# Reading a minibinder's interface with NEDD8

The starting design is a helical minibinder of 78 residues that lays its third and fourth helices against strands and loops of the ubiquitin-like protein NEDD8.

Target sequence: MLIKVKTLTGKEIELDIEPNDKVERIKEKVEEKEGIPPPQQRLIFAGKQMNDDKTATDYKVTHHSFIYLQGKAPNSR

Starting design: MDKIKELAEKFRNVDEAEIEEKAEEVVEENGLSIDEIFELADEVIDIFNEGPDDDSPETEKKMTAFFEALQDLIKKLQ

A model of the two together, with the target as the first chain:
């Protein structure tokens, strides 16, 4: 399913995820696009921070869901 | 540092409609850098996510307003 991730700097990225993907896997896909290591990422859906060991389905993420990403790129001080 | 945590506490009881004004006040009155804005975001996320793991339309609206307000402030500083 396609989801949108919006960064604190206002950038939007699209990810193709599976409903059973764990949040940690989603963070790996974010790293591939943004370069932010997963331990530095916080994903927020519907106002709730997503825990690594849960799945997209656990948070009721659906097609075209919108997720906020809080995290700093390595070149940010 | 307790500064950013103390500032984040100012968001605990702020309604969605006032989040943008509060974020501007906190950032501008304290001269926060972009790095400190990122730290503030971390602390406010923790505050908004305290308590039961329930669906909360109010929390969703506040978090959205907060992120959008910080995005605007970061854009001004860049």

Every structure and outcome here is a computed view of the interface, and none comes from a lab measurement.

Binder residues Phe38, Phe67, Leu70, Gln71 and Ile74 gather around target Leu8, while binder Ile45 meets target Ile44. Around this largely nonpolar center, the binder's Asp35 pairs with target Lys72, its Asp42 and Asp46 with target Arg42, and its Glu68 with target Lys6. The loop between the two helices passes target Lys48. All edits are to the binder, and each design is made from the best design so far and compared with it.

## Around target Leu8 and Lys72

Design 1 combines Leu70His, Gln71Asn and Ile74Met in helix 4. All three original residues touch target Leu8, and Gln71 also reaches target Lys6, Gly10 and the backbone of Thr7. Computed binding goes down sharply, and the binder can no longer be placed reliably. A polar histidine may suit the greasy surface of target Leu8 poorly, but the edits cannot be separated.

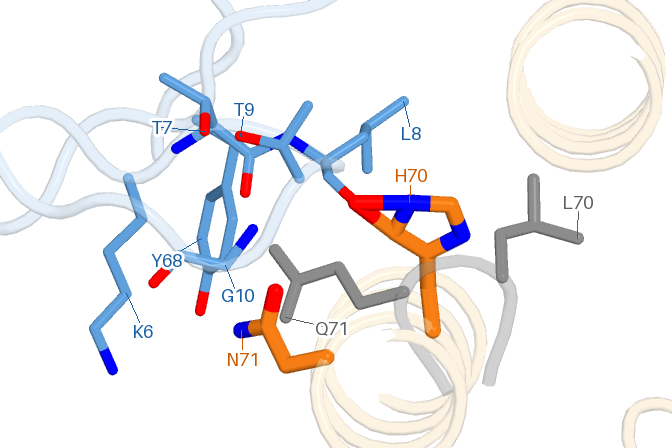
Gln71Asn and Leu70His near target Lys6, Leu8 and Gly10, with old side chains in gray, new ones in orange and target residues in blue. Dashes in these pictures mark polar contacts in a single prediction; the discussion ignores those that don't recur across predictions.

Design 2 makes Asp35Ala, Phe38Tyr and Thr59Arg. Originally, Asp35 pairs with target Lys72, Phe38 rests on target Leu8, Gly71 and Lys72, and Thr59 touches target Gly47. Computed binding stays about level. Ala35 gives up the salt bridge, Tyr38 extends to target Ala73 and Pro74, and Arg59 reaches target Lys48. That lysine trades a hydrogen bond with binder Pro52 for a salt bridge with binder Asp55. Gains and losses may cancel.

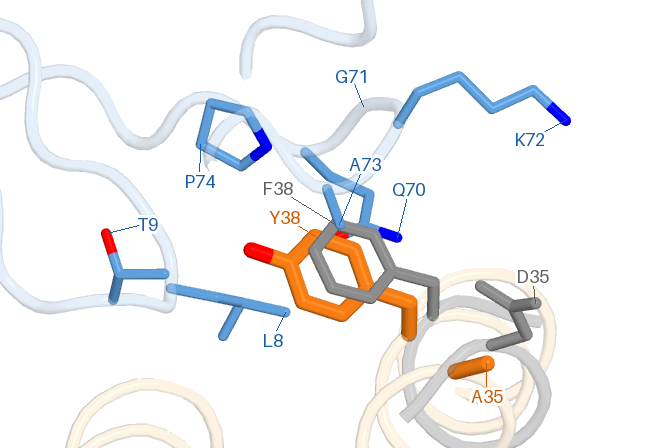
Phe38Tyr and Asp35Ala beside target Leu8 and the stretch from Gln70 to Pro74.

## Helix 3 and target Arg42

Design 3 pairs Asp42Gly with Ser56Asp. Binder Asp42 forms a salt bridge with target Arg42 and a hydrogen bond with target Gln70, whereas Ser56, in the binder's loop, has no lasting contact. The pair is computed to be roughly neutral. Gly42 keeps only a backbone hydrogen bond to target Arg42, and binder Ile45 loses touch with that arginine. Perhaps binder Asp46 supplies enough negative charge on its own.

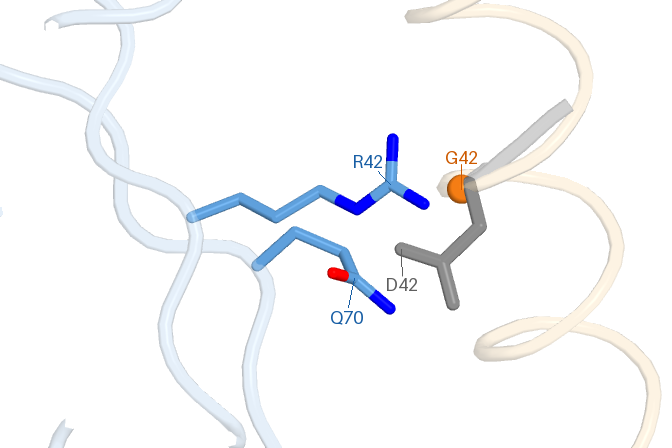
Asp42Gly opposite target Arg42 and Gln70.

Design 4 repeats Asp42Gly, removing the same side-chain contacts, and adds Leu73Met at a position that does not engage the target. Again, computed binding hardly moves. Gly42 behaves as before, Met73 finds no partner, and binder Phe67 picks up target Leu69. Exposed salt bridges often contribute little because water competes for both charges, which may apply here.

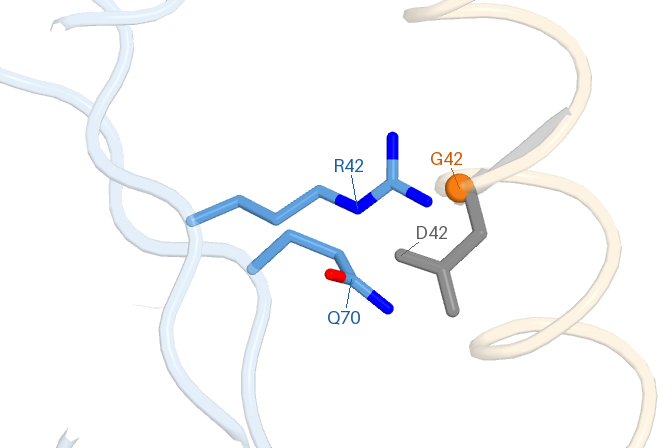
The Asp42Gly site with target Arg42 and Gln70.

## The charged rim and the turn at target Gly47

Design 5 introduces Asp35Lys and Met63Lys, replacing the partner of target Lys72 and a side chain lying against target Gly47. It underperforms badly in silico and yields no trustworthy bound arrangement. Lys35 could repel target Lys72, and Lys63 could bring a charge into a close-packed spot. Either is plausible on a target face already rich in positive charge.

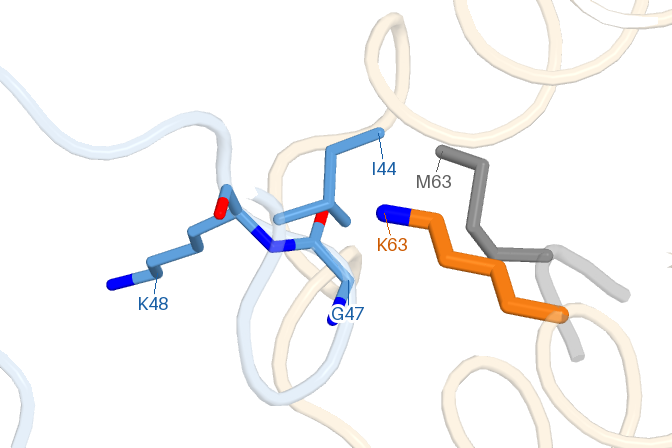
Met63Lys near target Ile44, Gly47 and Lys48.

Design 6 carries Asp35Ser, Asp46Tyr and Thr64Leu. The aspartates pair with target Lys72 and Arg42 respectively, and Thr64 only grazes target Tyr68. The combination is computed to be unfavorable. None of the new side chains holds a contact. Target Arg42 also loses its backbone hydrogen bond with binder Asp42 and its packing with binder Ile45, and binder Gln71 leaves target Lys6. Since design 2 tolerates losing Asp35, suspicion falls more on Asp46Tyr or Thr64Leu.

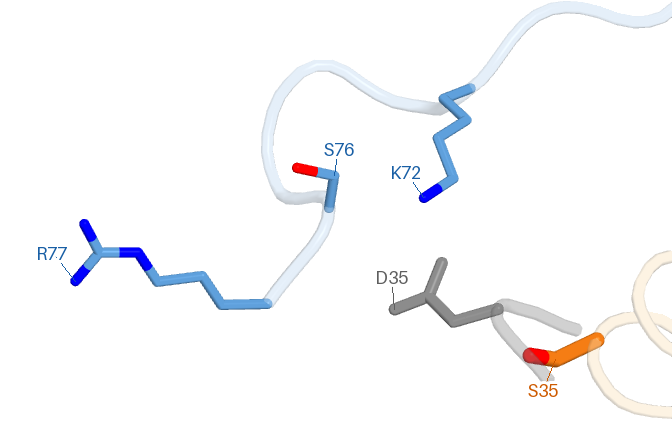
Asp35Ser with target Lys72, Ser76 and Arg77.

Design 7 joins Asp42Gly, which faces target Arg42 and Gln70, to Glu43His, where the glutamate has no regular partner. It performs much like the starting design in silico. Gly42 retains its backbone hydrogen bond and His43 stays off the target, while binder Ile45 and Pro52 let go of target Arg42 and Lys48 respectively. The side chain of binder Asp42 appears dispensable, however well connected it looks.

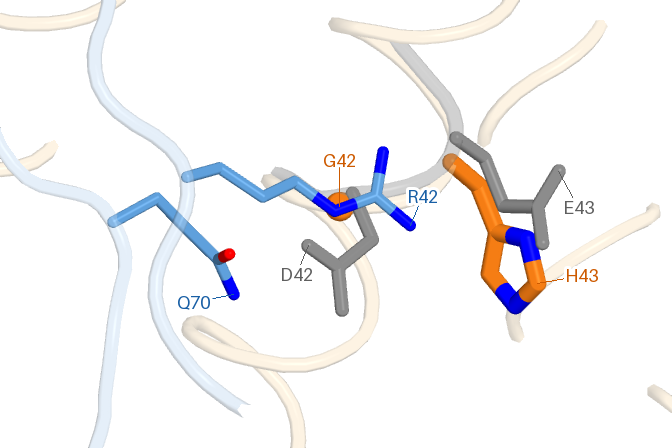
Asp42Gly and Glu43His across from target Arg42 and Gln70.

## The nonpolar patch at target Leu8, Ile44 and Tyr68

Design 8 makes Phe38Glu, Met63Ser and Phe67Leu. Phe38 covers target Leu8, Gly71 and Lys72, Met63 meets target Gly47, and Phe67 spans target Leu8, Tyr68 and Gln70. Computed binding goes down. Glu38 merely brushes the target, Ser63 adds a hydrogen bond to the backbone of target Gly47, and Leu67 touches target Ile44 and Tyr68 but not Leu8. The new hydrogen bond probably cannot repay so much lost nonpolar packing.

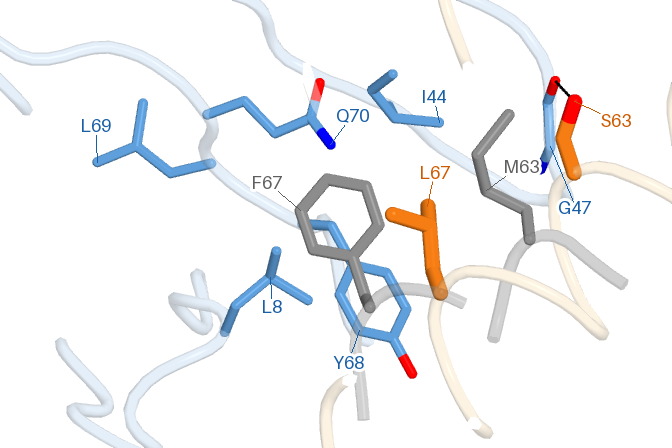
Phe67Leu and Met63Ser over target Leu8, Ile44, Gly47 and Tyr68.

Design 9 combines Ile45Pro, Phe67Met and Leu70Gly. Ile45 lies against target Arg42, Ile44 and Gln70, and the other two help enclose target Leu8. These edits are computed to be strongly unfavorable, with no dependable model of the complex. Proline and glycine both tend to destabilize helices, so the damage may involve the binder's fold as well as its contact surface.

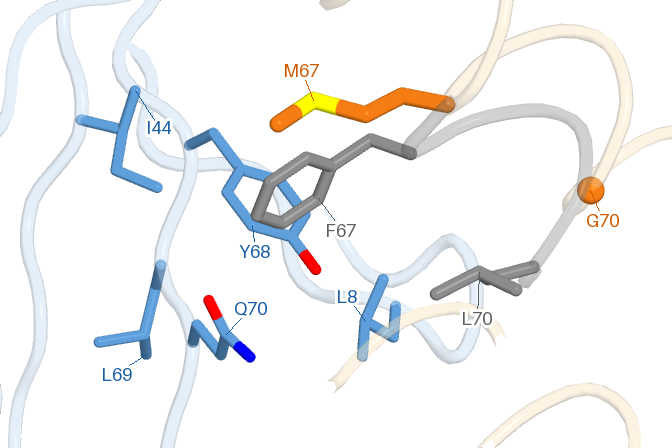
Phe67Met and Leu70Gly near target Leu8, Ile44 and Tyr68.

Design 10 edits two neighbors of target Leu8 through Phe38Tyr and Ile74Val. Computed binding is essentially unchanged. Tyr38 keeps the phenylalanine's contacts, while the shorter Val74 touches target Thr9 instead of Leu8. Farther away, binder Pro52 and Thr59 lose their contacts. Tyrosine likely serves because it preserves the aromatic ring.

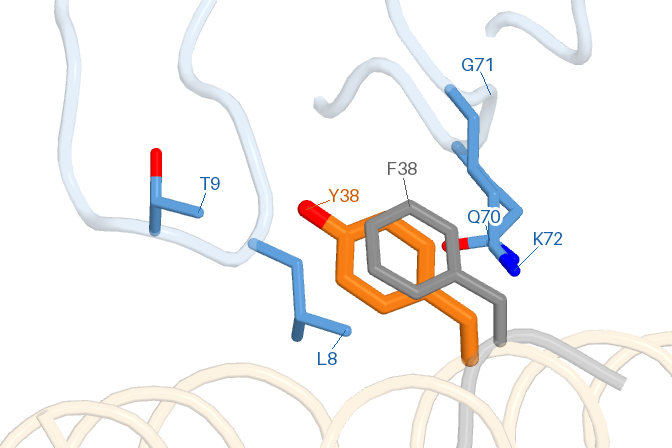
Phe38Tyr against target Leu8, Gly71 and Lys72.

Design 11 tries Glu60Asp and Ile74Phe, at positions touching target Ala46 and Leu8 respectively. In silico, it is about even with the starting design. Asp60 still reaches target Ala46, and Phe74 covers target Thr9 as well as Leu8. Binder position 74 seems to lie at a roomy edge, where nonpolar side chains of different sizes fit.

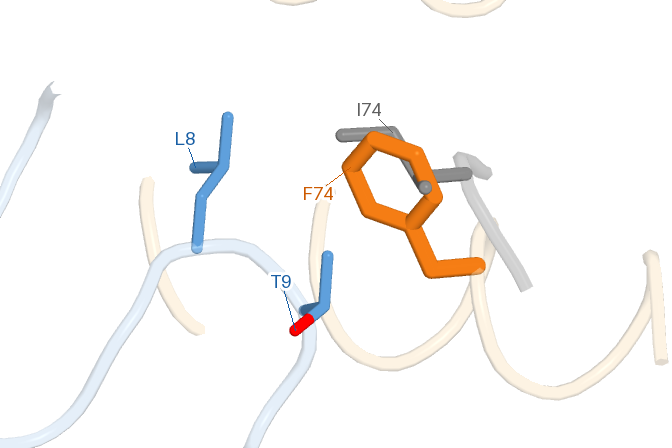
Ile74Phe beside target Leu8 and Thr9.

Design 12 couples Phe38Tyr with Ile74Leu, again replacing residues that rest on target Leu8. The effect on computed binding is negligible. Both new residues keep the old contacts, although binder Gln71 shifts from target Lys6, Thr7 and Leu8 toward Thr9. That the glutamine can surrender its hydrogen bond at no evident cost suggests the bond is worth little.

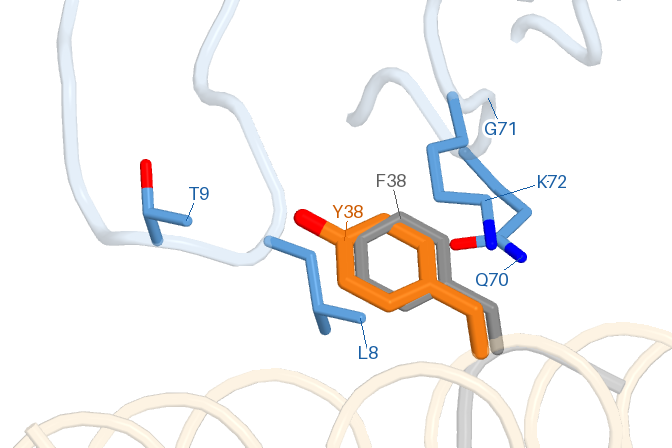
Phe38Tyr among target Leu8, Thr9, Gln70 and Lys72.

Design 13 makes Asp46Glu, Met63Ile and Phe67Tyr. Asp46 pairs with target Arg42, Met63 touches target Gly47, and Phe67 sits on target Leu8, Tyr68 and Gln70. Computed binding drops steeply, leaving the binder's position too uncertain to read contacts from. Each edit looks conservative, but a longer acid, a branch near the backbone or a buried hydroxyl could each upset a tight fit.

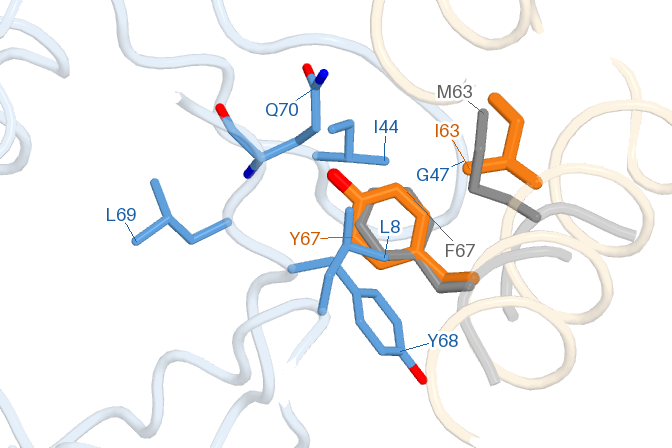
Phe67Tyr and Met63Ile facing target Leu8, Ile44, Gly47 and Tyr68.

## The flanks at target Lys6 and Lys48

Design 14 pairs Asp35His with Gln71Leu. Asp35 is the partner of target Lys72, and Gln71 touches target Lys6, Leu8 and Gly10 while hydrogen bonding to the backbone of Thr7. Together the edits are computed to be about neutral. His35 skims target Ala73, Leu71 keeps only target Lys6 and Gly10, and binder Phe38 gains target Ala73 and Pro74. Neither lost polar interaction appears essential.

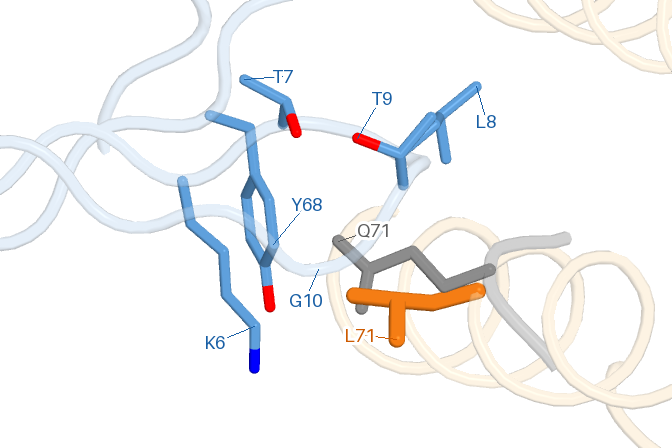
Gln71Leu along the target segment from Lys6 to Gly10.

Design 15 combines Asp46Leu, Asp54Asn and Gln71Leu. Asp46 pairs with target Arg42, Asp54 has a backbone hydrogen bond to target Lys48, and Gln71 lies along target Lys6 to Gly10. The design underperforms by a wide margin in silico, and no convincing placement emerges. Because design 14 tolerates Leu71, the likelier cause is removing acids near the target's Arg42 and Lys48. The starting design remains the best design so far.

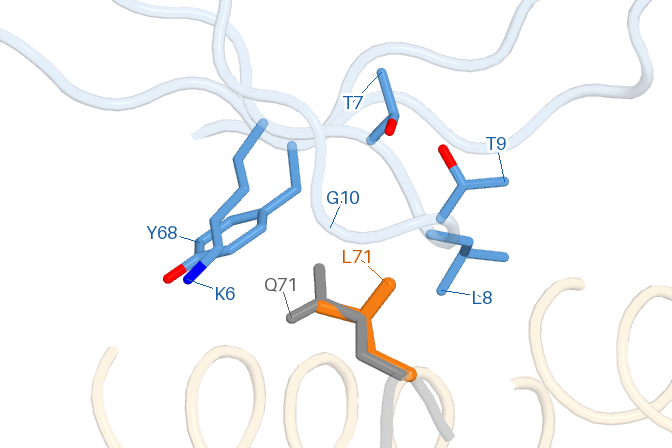
Gln71Leu near target Lys6, Leu8, Gly10 and Tyr68.

Design 16 carries Glu16Ala, Thr59Arg and Gln71Ile. Glu16, in helix 2, has no lasting target contact, Thr59 touches target Gly47, and Gln71 meets target Lys6, Thr7, Leu8 and Gly10. Computed binding goes up greatly, and all three edits carry forward into a new best design so far.

Ile71 packs against each of the glutamine's partners, without the hydrogen bond, and binder Glu68 adds packing on target Tyr68. Arg59 comes close to the like charge of target Lys48, which again exchanges binder Pro52 for a salt bridge with binder Asp55. Thr59Arg brings no net gain in design 2, so Ile71 is a tempting explanation: its branched shape may fit target Thr7 and Leu8, which leucine misses. No design isolates it, however, and the other edits may contribute.

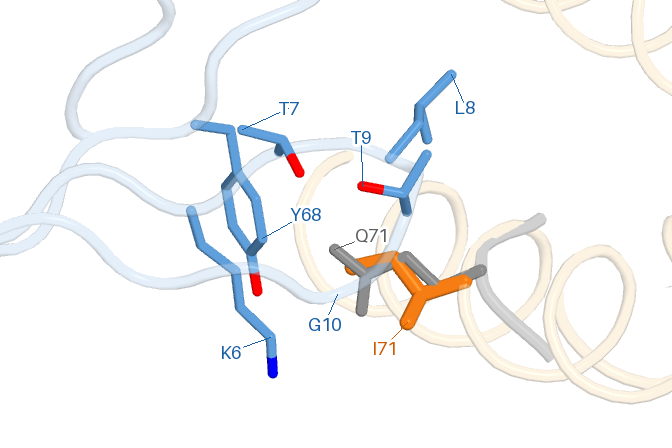
Gln71Ile against target Lys6, Thr7, Leu8 and Gly10.

## Helix 3 and target Gln49

Design 17 adds Asp42Gly, Asn49Asp and Lys61Arg to design 16. Asp42 engages target Arg42 and Gln70, Asn49 hydrogen bonds to the backbone of target Gly47 and Gln49, and Lys61 has no consistent partner. Computed binding holds roughly steady, and the edits are not kept. Gly42 and Asp49 make only glancing contact and Arg61 stays free, while binder Phe38 and Phe67 gain target Thr9 and Leu69 respectively. The asparagine's hydrogen bonds may matter little, or the added packing may offset them.

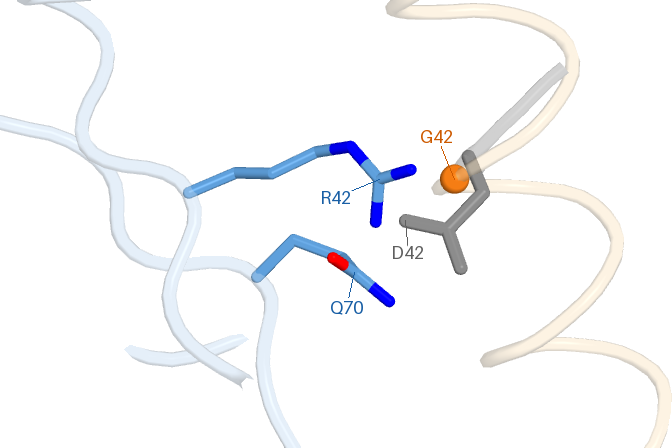
Asp42Gly next to target Arg42 and Gln70.

Design 18 adds Asn49Leu and Phe66Leu to design 16. Asn49 bonds to the backbone of target Gly47 and Gln49, and Phe66 does not regularly touch the target. This design outperforms the best design so far in silico, and both edits are kept. Leu49 rests against target Gln49, while binder Ile45, Asp53 and Leu70 lose contact with target Ile44, Lys48 and Leu8 respectively. The contacts alone do not explain the gain. Leucine may help by favoring a helix and shedding water more readily than asparagine, or Leu66 may adjust the binder's internal packing.

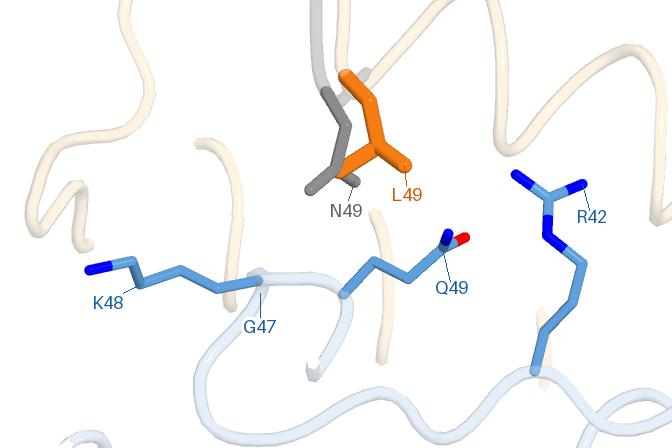
Asn49Leu beside target Arg42, Gly47, Lys48 and Gln49.

## The interface as a whole

Design 18 is the best overall and far outperforms the starting design in silico. It carries Glu16Ala, Asn49Leu, Thr59Arg, Phe66Leu and Gln71Ile.

Final design: MDKIKELAEKFRNVDAAEIEEKAEEVVEENGLSIDEIFELADEVIDIFLEGPDDDSPEREKKMTALFEALIDLIKKLQ

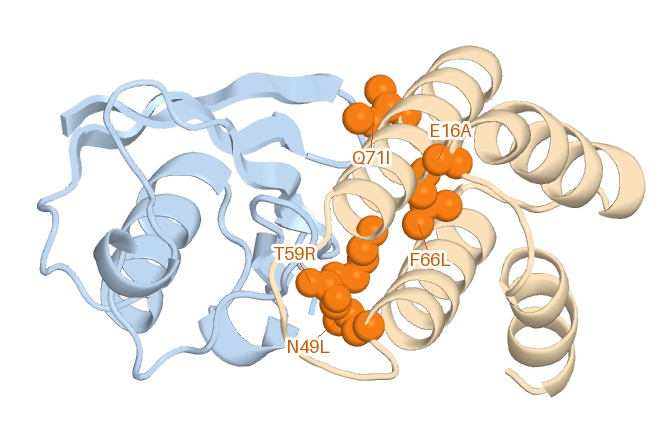
The final complex, with the target in pale blue, the binder in pale orange and side chains that differ from the start as orange spheres.

The predictions favor a nonpolar center on the binder: an aromatic ring at position 38 beside target Leu8, Phe67 across target Leu8, Ile44 and Tyr68, and Met63 over target Ile44 and Gly47. Binder Ile45 extends this surface to target Arg42 and Gln70. On the flanks, they favor Ile71 along target Lys6 to Gly10 and Leu49 against target Gln49, although each arrives with other edits. Binder position 74 accepts several nonpolar side chains.

Around that center, the predictions favor acids facing the target's positive charges: Asp46 for target Arg42, Asp55 for target Lys48 and Lys60, and Glu68 for target Lys6, though the last two are never varied. Binder Asp35 and Asp42 appear replaceable, and binder Arg59 fits with a hydrogen bond to the backbone of target Gly47.

Every design that alters binder Asp46, Met63, Phe67 or Leu70 underperforms in silico, always with other edits present, so these are best preserved even though their individual roles are unproven. The predictions likewise favor avoiding charged or polar replacements in the nonpolar center, and keeping proline and glycine out of the helical positions that form it.